The surface of mouse cryptochrome-1 that this antibody covers lies on the photolyase/cryptochrome alpha/beta domain, where two helices flank the edge of a beta sheet. It is a mixed surface: leucines, valines and aromatic rings give it greasy ground, several arginines make much of it positively charged, and a few acidic residues sit on one helix. Cryptochrome-1 is a core repressor of the mammalian circadian clock. Every structure and every binding effect described here was computed; nothing was measured.

Target, cryptochrome-1 domain: VNAVHWFRKGLRLHDNPALKECIQGADTIRCVYILDPWFAGSSNVGINRWRFLLQCLEDLDANLRKLNSRLFVIRGQPADVFPRLFKEWNITKLSIEYDSEPFGKERDAAIKKLATEAGVEVIVRISHTL

Starting antibody, VH and VL: VH: QVQLQESGPGLVAPSQSLSITCTVSGFSLTKYQVNWVRQPPGKGLEWLGMILYNGNTEYNSALKSRLSISKDNSKSQVFLKMNSLHTDDTARYYCARQFLQFLDYWGQGTTLTVSS VL: DIVLTQSPASLSASVGETVTITCRASGNFFNNLAWYQQKQGKSPQLLVYYIDILEDGVPSRFSGSGSGTQYSLKINSLQPEDFGSYYCQHDNFRPLTFGGGTKLEIK

Here is the predicted structure of the unmutated complex.
């Protein structure tokens, strides 16, 4: 089983139910963060918040490297990126944390549809921490 | 402000060893990785290796047998050592800080000439 | 390992022109491409990362684009200070690799 865990809001390894379940039974796990042009390149994002995001991604990657892994930070829209990842990495499982925001729900519904079309099982779990 | 500065011997004879020190300021070696890159005269950039925040190292496979990278976190220093020098090792040697997958701050570089 | 091939190797252009430098990868990687500018006698400086994100202080006349195996750096309205060499770079879950460089000379 080849799995991908898609980080969005919960940029952490601990207290991550979706990540823990993704690890179960997986032969490979790759961790991904998508730099969506809307968020990462938008003039609506202040420079301090942009810098904070990049530092959080660096910290997450450093923690993953302690486990002989890494964070794949990928520039693009999720709907364009994931079909390519599913095919090129022979992915059968996609893991995400539930996102209750309306934009996140719509985005996640679109990605779930693409995953179903590619034969990829989607694992969604709720985190109760901030 | 982030700064990196290389210092080395300048001129070394063939078959000898090189030791270059990168002294950093404005960031902690316990939080950031540092890379070594060289540039032969009139040529492009060649990545040599890196040292991760935890002390693990990665090397250019073509040069791995001759390279050693180490650091001293408390002195804010990273060390590059290269054995069995030959004239093709003549280059400007840089240290650079890694941010994510890229090198956001570079030292001024130090020139090594390998000549008999 | 993925090899990065830059073209052209050298380019002459006049102030005010628009130029494009290309970087072609020998295999697919996941959009982790950066561009560095090196002015004569100076250290390289990060110019663009993640294909099209400009580093702080980089003028908006610079832009990056591309996907898959083909990437470009475009400089609109070329200025005298843009003279120098440009390098592309990737990190495809492997140690860093640089392209061979493009030397931009002002006519």
């Amino acid at each position: 089983v080849n799995a991908v865990h898609w980080f969005r809001k919960g940029l952490r390894l601990h207290d991550n139910p979706a990540l823990k379940e993704c690890i179960q039974g997986a032969d490979t796990i790759r961790c991904v963060y998508i730099l969506d042009p809307w968020f990462a390149g938008s003039s609506n994002v202040g420079i301090n918040r942009w810098r904070f995001l990049l530092q959080c991604l660096e910290d997450l990657d450093a923690n993953l490297r302690k486990l002989n892994s890494r964070l794949f930070v990928i520039r693009g829209q999720p709907a364009d990126v994931f079909p390519r990842l599913f095919k090129e990495w022979n992915i059968t499982k996609l893991s995400i944390e539930y996102d209750s925001e309306p934009f996140g729900k719509e985005r996640d519904a679109a990605i779930k549809k693409l995953a179903t079309e590619a034969g990829v099982e989607v694992i969604v779990r709720i985190s109760h921490t901030l | 402000q982030v700064q990196l500065q290389e210092s080395g011997p300048g001129l070394v004879a063939p078959s000898q060893s090189l030791s270059i020190t990168c002294t950093v300021s404005g960031f902690s070696l316990t939080k950031y990785q540092v890379n070594w890159v060289r540039q032969p005269p009139g040529k492009g950039l060649e990545w040599l290796g890196m040292i991760l925040y935890n002390g693990n190292t990665e090397y250019n496979s073509a040069l791995k047998s001759r390279l050693s990278i180490s650091k001293d976190n408390s002195k804010s220093q990273v060390f590059l050592k290269m054995n069995s020098l030959h004239t093709d090792d003549t280059a400007r040697y840089y240290c650079a800080r890694q941010f994510l997958q890229f090198l956001d701050y570079w030292g001024q570089g130090t020139t090594l000439t390998v000549s008999s | 390992d993925i090899v990065l091939t830059q073209s052209p190797a050298s380019l002459s252009a006049s102030v005010g022109e628009t130029v494009t430098i290309t970087c072609r990868a020998s295999g697919n990687f996941f959009n982790n491409l950066a561009w560095y500018q090196q002015k004569q006698g100076k250290s390289p400086q990060l110019l663009v990362y993640y294909i099209d994100i400009l580093e702080d202080g980089v003028p908006s006349r610079f832009s990056g684009s591309g996907s898959g195996t083909q990437y470009s750096l475009k400089i609109n309205s070329l200025q005298p200070e843009d003279f120098g060499s440009y390098y592309c770079q990737h990190d495809n879950f492997r140690p860093l690799t640089f392209g061979g460089g493009t030397k931009l000379e002002i006519k």

Residues are numbered sequentially along each chain, not by an antibody scheme. In the starting model, VH lay over the helix bearing Leu54, Glu58, Ala62 and Arg65, with Phe99 and Leu100 of its third loop against Leu54 and Glu58. VL covered the strands and the second helix: Phe30 sat among Ile74, Arg84 and Leu85, Tyr50 lay on Leu35, Val73 and Arg75, and Asp52, Asp56 and Asp91 formed salt bridges with Arg75, Arg51 and Arg70.

The first variant carried one mutation in the first VH loop, tyrosine 32 to isoleucine. The tyrosine had only grazed the target's Gln55 and Glu58. The variant was far inferior to the starting design by the score, so the starting design remained the incumbent. The model gave no reliable placement for Ile32, so its contacts cannot be read. One possible reason is that isoleucine offers nothing polar to two polar neighbors.

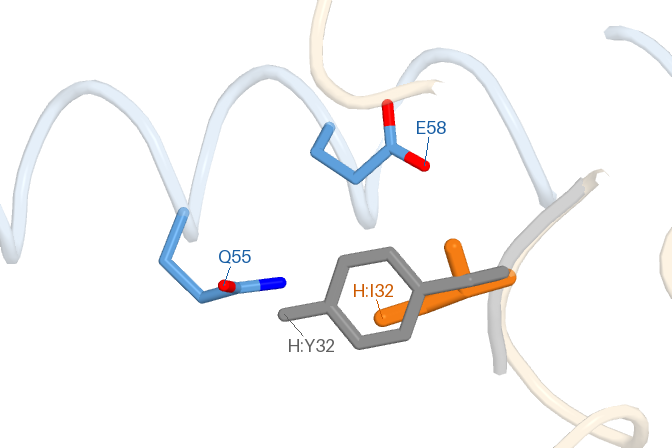
VH tyrosine 32 to isoleucine near target residues Gln55 and Glu58, with the old side chain in gray, the new one in orange and the target's residues in blue. Only one of the repeated predictions is pictured each time, with dashes for its possible hydrogen bonds; the text follows the consensus of the predictions, so the two can differ.

Next came asparagine 92 to aspartate, in the third VL loop. Asn92 had no lasting contact with the target. The variant was predicted to be a better binder and became the incumbent. Asp92 made no lasting contact either, so the contacts do not explain the gain. A negative charge facing an arginine-rich surface may have helped from a distance.

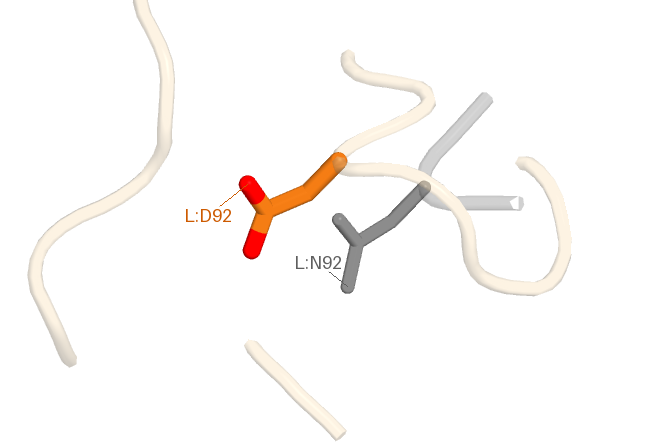
VL asparagine 92 to aspartate, with no target residue close enough to be drawn.

Two mutations in the second VL loop were then made together: tyrosine 50 to valine and aspartate 52 to tryptophan. Tyr50 had covered Leu35, Val73 and Arg75, while Asp52 held a salt bridge with Arg75. The pair was predicted to be strongly deleterious, and the incumbent stood. Neither new side chain was placed reliably. The likely cost was the loss of a broad ring and a negative charge beside Arg75, though the two effects cannot be separated.

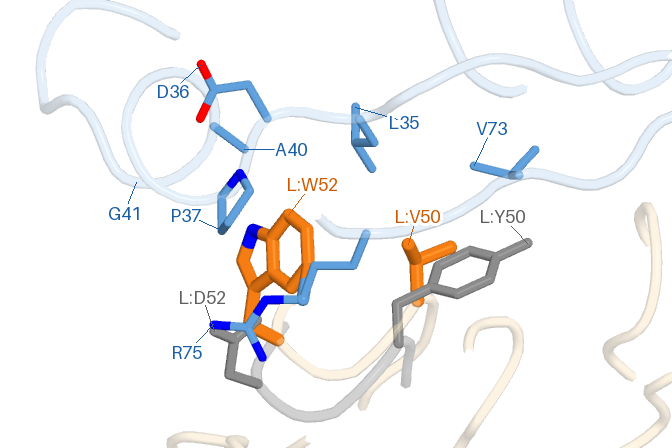
VL tyrosine 50 to valine and aspartate 52 to tryptophan, near target residues Leu35, Val73 and Arg75.

The following variant joined VH tyrosine 32 to lysine with VL phenylalanine 29 to glutamine. In the incumbent, Tyr32 hydrogen-bonded to Gln55 and rested on Glu58, and the backbone of Phe29 hydrogen-bonded to Arg84. This variant was expected to be a stronger binder, and it replaced the incumbent. Lys32 gave up the bond to Gln55 but formed a salt bridge with Glu58, while Gln29 kept the backbone bond. The new pairing of opposite charges may have contributed, but the two mutations were not tested apart.

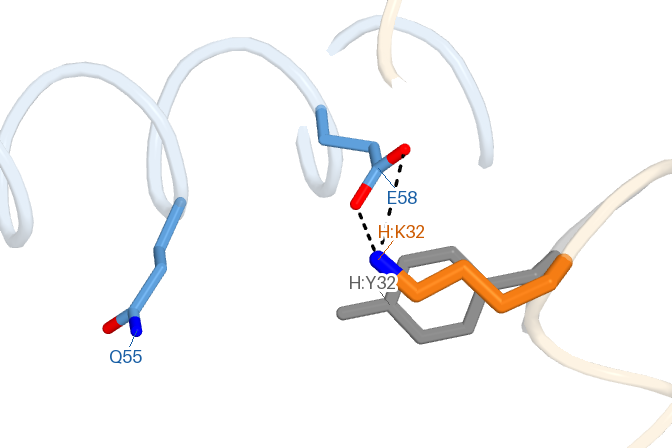
VH tyrosine 32 to lysine beside target residues Gln55 and Glu58.

A single mutation followed, VL tyrosine 50 to tryptophan, at the residue lying over Leu35, Val73 and Arg75. It was predicted to be neutral, and the incumbent was kept. Trp50 held all three contacts, reached the target's Trp50 and Leu54, and added a backbone hydrogen bond to Arg75. Meanwhile VH Leu100 lost its contact with Leu54 and its backbone bond to Glu58. These gains and losses may have offset each other.

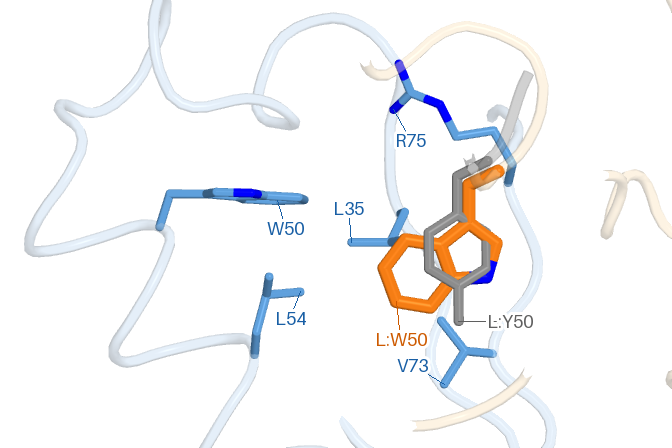
VL tyrosine 50 to tryptophan near target residues Leu35, Trp50, Leu54, Val73 and Arg75.

In the third VH loop, phenylalanine 99 was changed to leucine. The phenylalanine had rested on Leu54 and Glu58. Predicted binding was about level with the incumbent, which was not replaced. Leu99 still touched Glu58 but no longer Leu54, and neighboring Leu100 also left Leu54. Leucine is smaller but still greasy, which may be why so little changed.

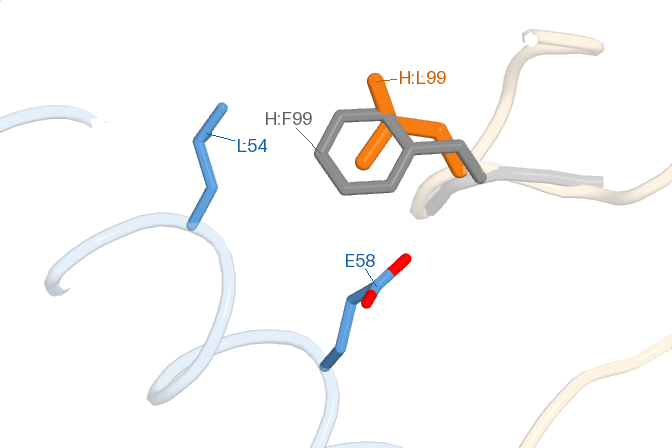
VH phenylalanine 99 to leucine beside target residues Leu54 and Glu58.

The second VL loop was altered again, with tyrosine 50 to methionine and aspartate 52 to glycine. The old residues were the ring over Leu35, Val73 and Arg75 and the salt-bridge partner of Arg75. Together the mutations were predicted to diminish binding, and they were dropped. Met50 kept Val73 and gained a backbone bond to Arg75, but lost the contact with Leu35; Gly52 hardly reached Arg75. Glycine has no charge to offer that arginine, a plausible part of the loss.

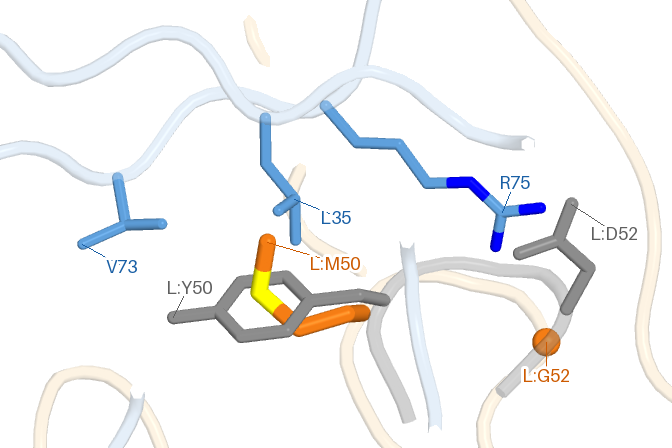
VL tyrosine 50 to methionine and aspartate 52 to glycine, near target residues Leu35, Val73 and Arg75.

Another pair combined VH lysine 32 to arginine with VL aspartate 52 to methionine. Lys32 was bridged to Glu58, and Asp52 to Arg75. The variant was inferior by the score, leaving the incumbent in place. Arg32 hydrogen-bonded to Gln55 instead of pairing with Glu58, and Met52 lay against Arg75 without a charge to match it. The loss of two salt bridges is a reasonable explanation, but the share of each is unknown.

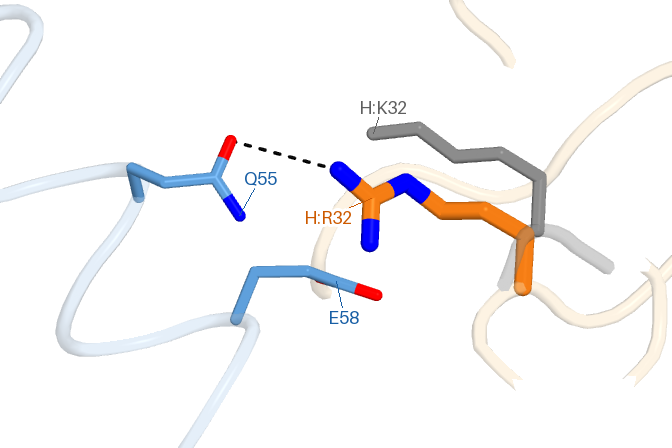
VH lysine 32 to arginine beside target residues Gln55 and Glu58.

Three mutations came next: VH phenylalanine 99 to tyrosine, VL phenylalanine 30 to arginine and VL arginine 94 to leucine. Phe99 touched Leu54 and Glu58, Phe30 sat among Ile74, Arg84, Leu85, Glu88 and Trp89, and Arg94 had no lasting contact. The trio was a poorer predicted binder and was set aside. Tyr99 kept its contacts and Leu94 only brushed Arg70. Arg30 gained a salt bridge with Glu88 but kept only Ile74 of its other neighbors. Trading a greasy ring for a charge near Arg84 may have hurt, though no single mutation can be blamed.

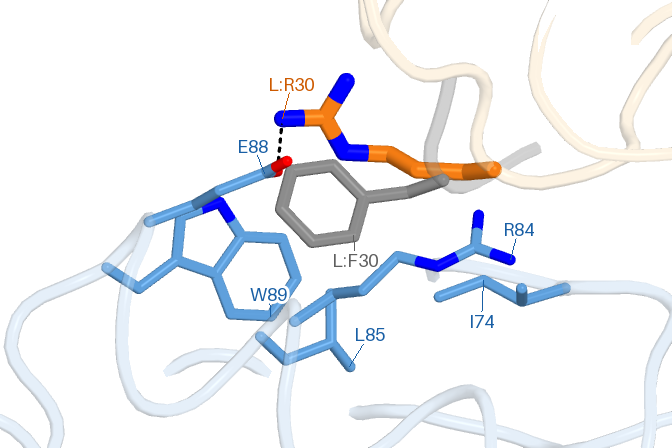
VL phenylalanine 30 to arginine among target residues Ile74, Arg84, Leu85, Glu88 and Trp89.

Another trio comprised VH phenylalanine 99 to leucine, VL isoleucine 51 to leucine and VL arginine 94 to aspartate. Phe99 touched Leu54 and Glu58, Ile51 lay on Arg75, and Arg94 was free of lasting contact. This variant was predicted to boost binding and became the incumbent. Leu99 kept Leu54, Leu51 touched Arg75 only lightly, and Asp94 made no lasting contact. Since contacts were mostly lost, they do not account for the gain. Replacing a positive charge with a negative one opposite an arginine-rich surface may have helped, but the trio was never separated.

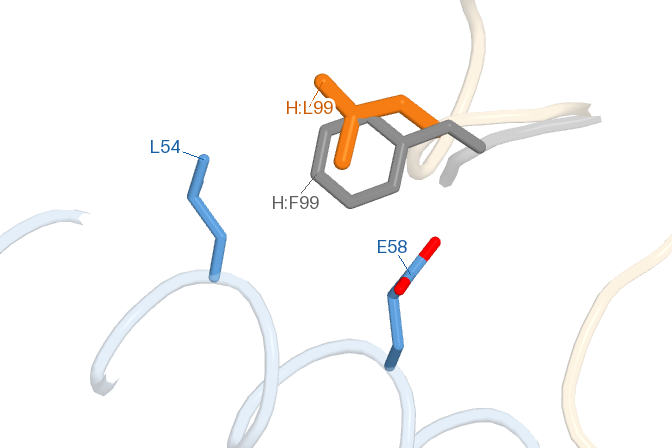
VH phenylalanine 99 to leucine near target residues Leu54 and Glu58.

Attention moved to VH tyrosine 53 to phenylalanine, joined by VL aspartate 52 to glutamate and leucine 54 to serine. Tyr53 hydrogen-bonded to Asp61 and lay on Asp61, Ala62 and Arg65; Asp52 was bridged to Arg75; VL Leu54 had no lasting contact. The set was predicted to be deleterious, so the incumbent held. Phe53 touched Ala62 and Lys66 but lost the bond to Asp61, as expected for a ring without a hydroxyl. Glu52 kept its salt bridge, and Ser54 remained out of contact. The lost hydrogen bond is a likely contributor, not a proven one.

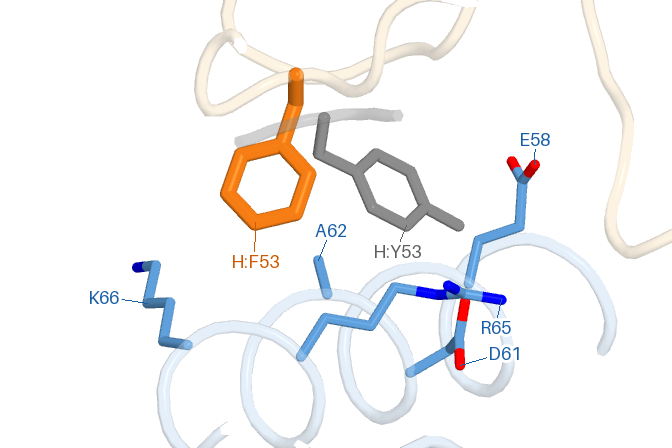
VH tyrosine 53 to phenylalanine near target residues Glu58, Asp61, Ala62, Arg65 and Lys66.

VL tyrosine 50 to tryptophan was then tried in the new background, where Tyr50 already had a backbone bond to Arg75 besides its contacts with Leu35, Val73 and Arg75. Once more the mutation was predicted to be neutral, and it was not carried forward. Trp50 kept all of these and added the target's Trp50 and Leu54, while VH Leu100 lost its backbone bond to Glu58. Again, added ring contact may have been balanced by that loss.

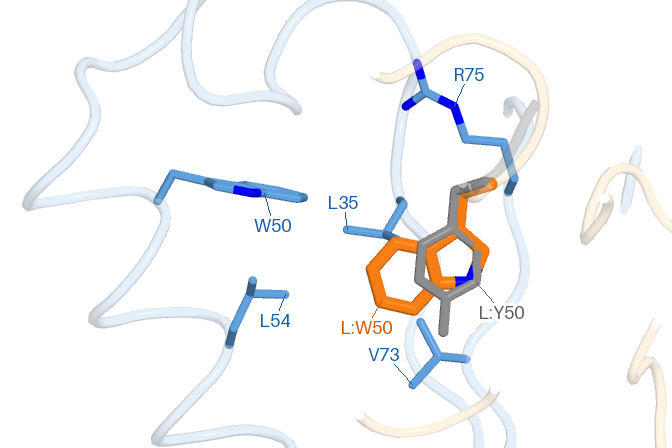
VL tyrosine 50 to tryptophan in the later background, near target residues Leu35, Trp50, Leu54, Val73 and Arg75.

Three VL mutations were combined next: asparagine 28 to tyrosine, asparagine 31 to arginine and phenylalanine 93 to tyrosine. Asn28 only skimmed Arg84, Asn31 lay on Arg75, and Phe93 covered Arg70, Phe72 and Ile74. The variant was expected to be a weaker binder and was rejected. Tyr28 bonded to Arg84 and Tyr93 to Trp89, but Tyr93 lost Arg70 and Ile74, and Arg31 had only a faint hold on Arg75. Placing one positive charge near another may have added to the cost.

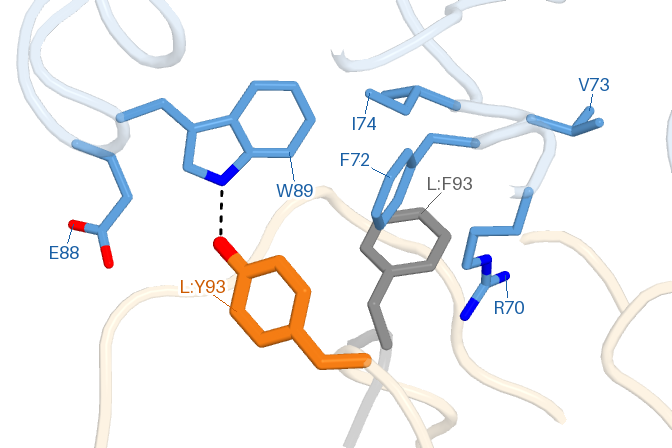
VL phenylalanine 93 to tyrosine near target residues Arg70, Phe72, Ile74 and Trp89.

Asparagine 28 to tyrosine was then tested alone, starting from the same light touch on Arg84. By the score it too was inferior, and the incumbent survived. Tyr28 rested on Arg84, but Phe93 lost Arg70, Ile53 lost Arg75, and VH Leu100 lost its backbone bond to Glu58. The bulkier side chain may have disturbed a better arrangement around it.

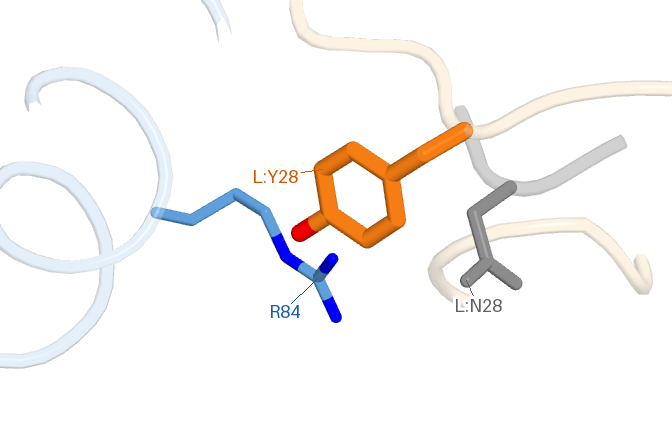
VL asparagine 28 to tyrosine beside target residue Arg84.

In VH, leucine 100 was changed to tyrosine. The leucine had rested on Leu57 and Glu58, with a backbone hydrogen bond to Glu58. The mutation was predicted to diminish binding severely, and it was discarded. The antibody shifted on the target: Tyr100 touched Glu58, Asp61 and Val73 and bonded to the backbone of Leu71, while contacts by VH Tyr53 and VL Phe30 and Asn31 were lost. A larger, more polar side chain probably did not fit the space leucine had filled.

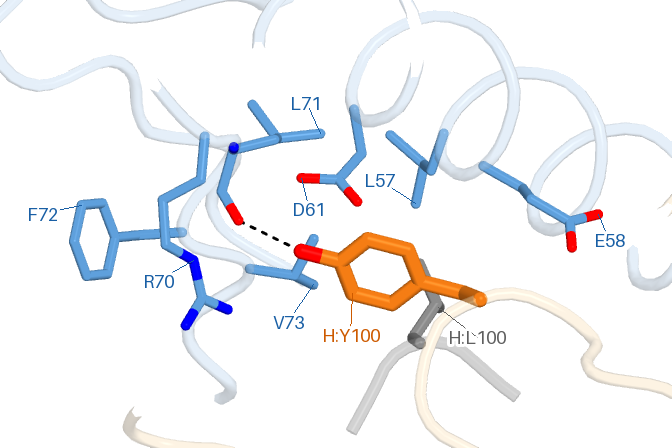
VH leucine 100 to tyrosine near target residues Leu57, Glu58, Asp61, Leu71 and Val73.

Another three-part variant held VH tyrosine 53 to serine, VL asparagine 31 to valine and VL leucine 54 to isoleucine. Tyr53 was bonded to Asp61 and lay on Ala62 and Arg65, Asn31 lay on Arg75, and VL Leu54 had no lasting contact. It was a poorer predicted binder than the incumbent, which stayed. Ser53 scarcely met Arg65, Val31 scarcely met Arg75, and Ile54 touched nothing lastingly. Serine is too small to replace the tyrosine ring, a likely part of the loss.

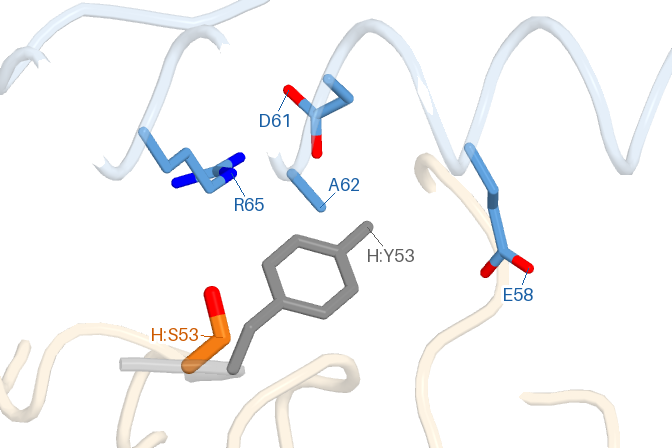
VH tyrosine 53 to serine near target residues Glu58, Asp61, Ala62 and Arg65.

The last variant changed VL aspartate 91 to glutamate. In the incumbent, Asp91 no longer had a lasting contact. The mutation was predicted to be neutral and was not adopted. Glu91 did form a salt bridge with Arg70, yet the score barely moved; perhaps an acid at this position already supplied most of the useful charge.

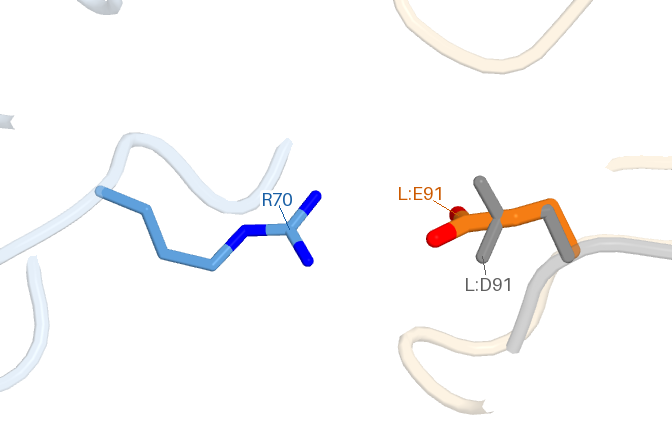
VL aspartate 91 to glutamate beside target residue Arg70.

The best design overall was therefore the incumbent with VH Lys32 and Leu99 and VL Gln29, Leu51, Asp92 and Asp94. It was predicted to be a far stronger binder than the starting antibody.

Final antibody, VH and VL: VH: QVQLQESGPGLVAPSQSLSITCTVSGFSLTKKQVNWVRQPPGKGLEWLGMILYNGNTEYNSALKSRLSISKDNSKSQVFLKMNSLHTDDTARYYCARQLLQFLDYWGQGTTLTVSS VL: DIVLTQSPASLSASVGETVTITCRASGNQFNNLAWYQQKQGKSPQLLVYYLDILEDGVPSRFSGSGSGTQYSLKINSLQPEDFGSYYCQHDDFDPLTFGGGTKLEIK

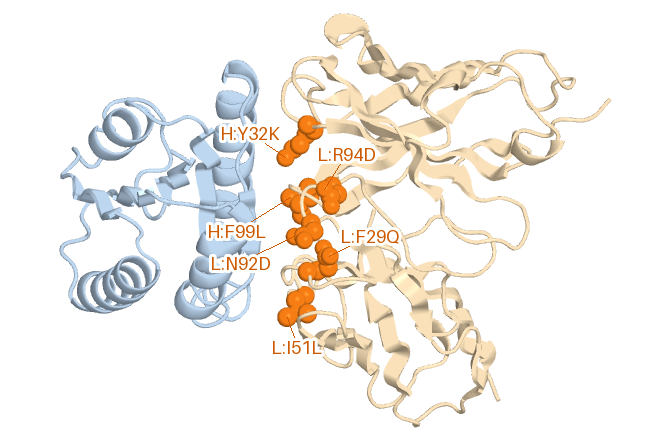
The whole final complex, with the target in pale blue, the antibody in pale orange and the side chains that differ from the start as orange spheres.

The predictions favor a binder that matches this surface in both grease and charge. On VH, position 100 wants leucine against Leu57 and Glu58; tyrosine there was strongly disfavored. Position 99 tolerates leucine in place of phenylalanine. Position 53 appears to want tyrosine, for its ring and its bond to Asp61, though both replacements were tested alongside other mutations. Position 32 suits lysine facing Glu58, while isoleucine, tested alone in place of the original tyrosine, was strongly disfavored.

On VL, position 50 wants a broad aromatic ring over Leu35, Val73 and Arg75; tyrosine and tryptophan scored alike, while valine and methionine appeared only in losing pairs. Position 52 appears to want an acid for Arg75, since every variant without one lost, always with a second mutation present. Phenylalanine at positions 30 and 93 suits the greasy ground around Ile74, but its replacements were likewise never isolated. Position 28 is better left as a small asparagine than filled with tyrosine. Acids at positions 91, 92 and 94 fit the positive character of the surface, with the clearest support at 92, even without direct contact. The main things to avoid are bulk where the fit is already close, uncharged side chains opposite Arg75, and the assumption that a new contact means better predicted binding.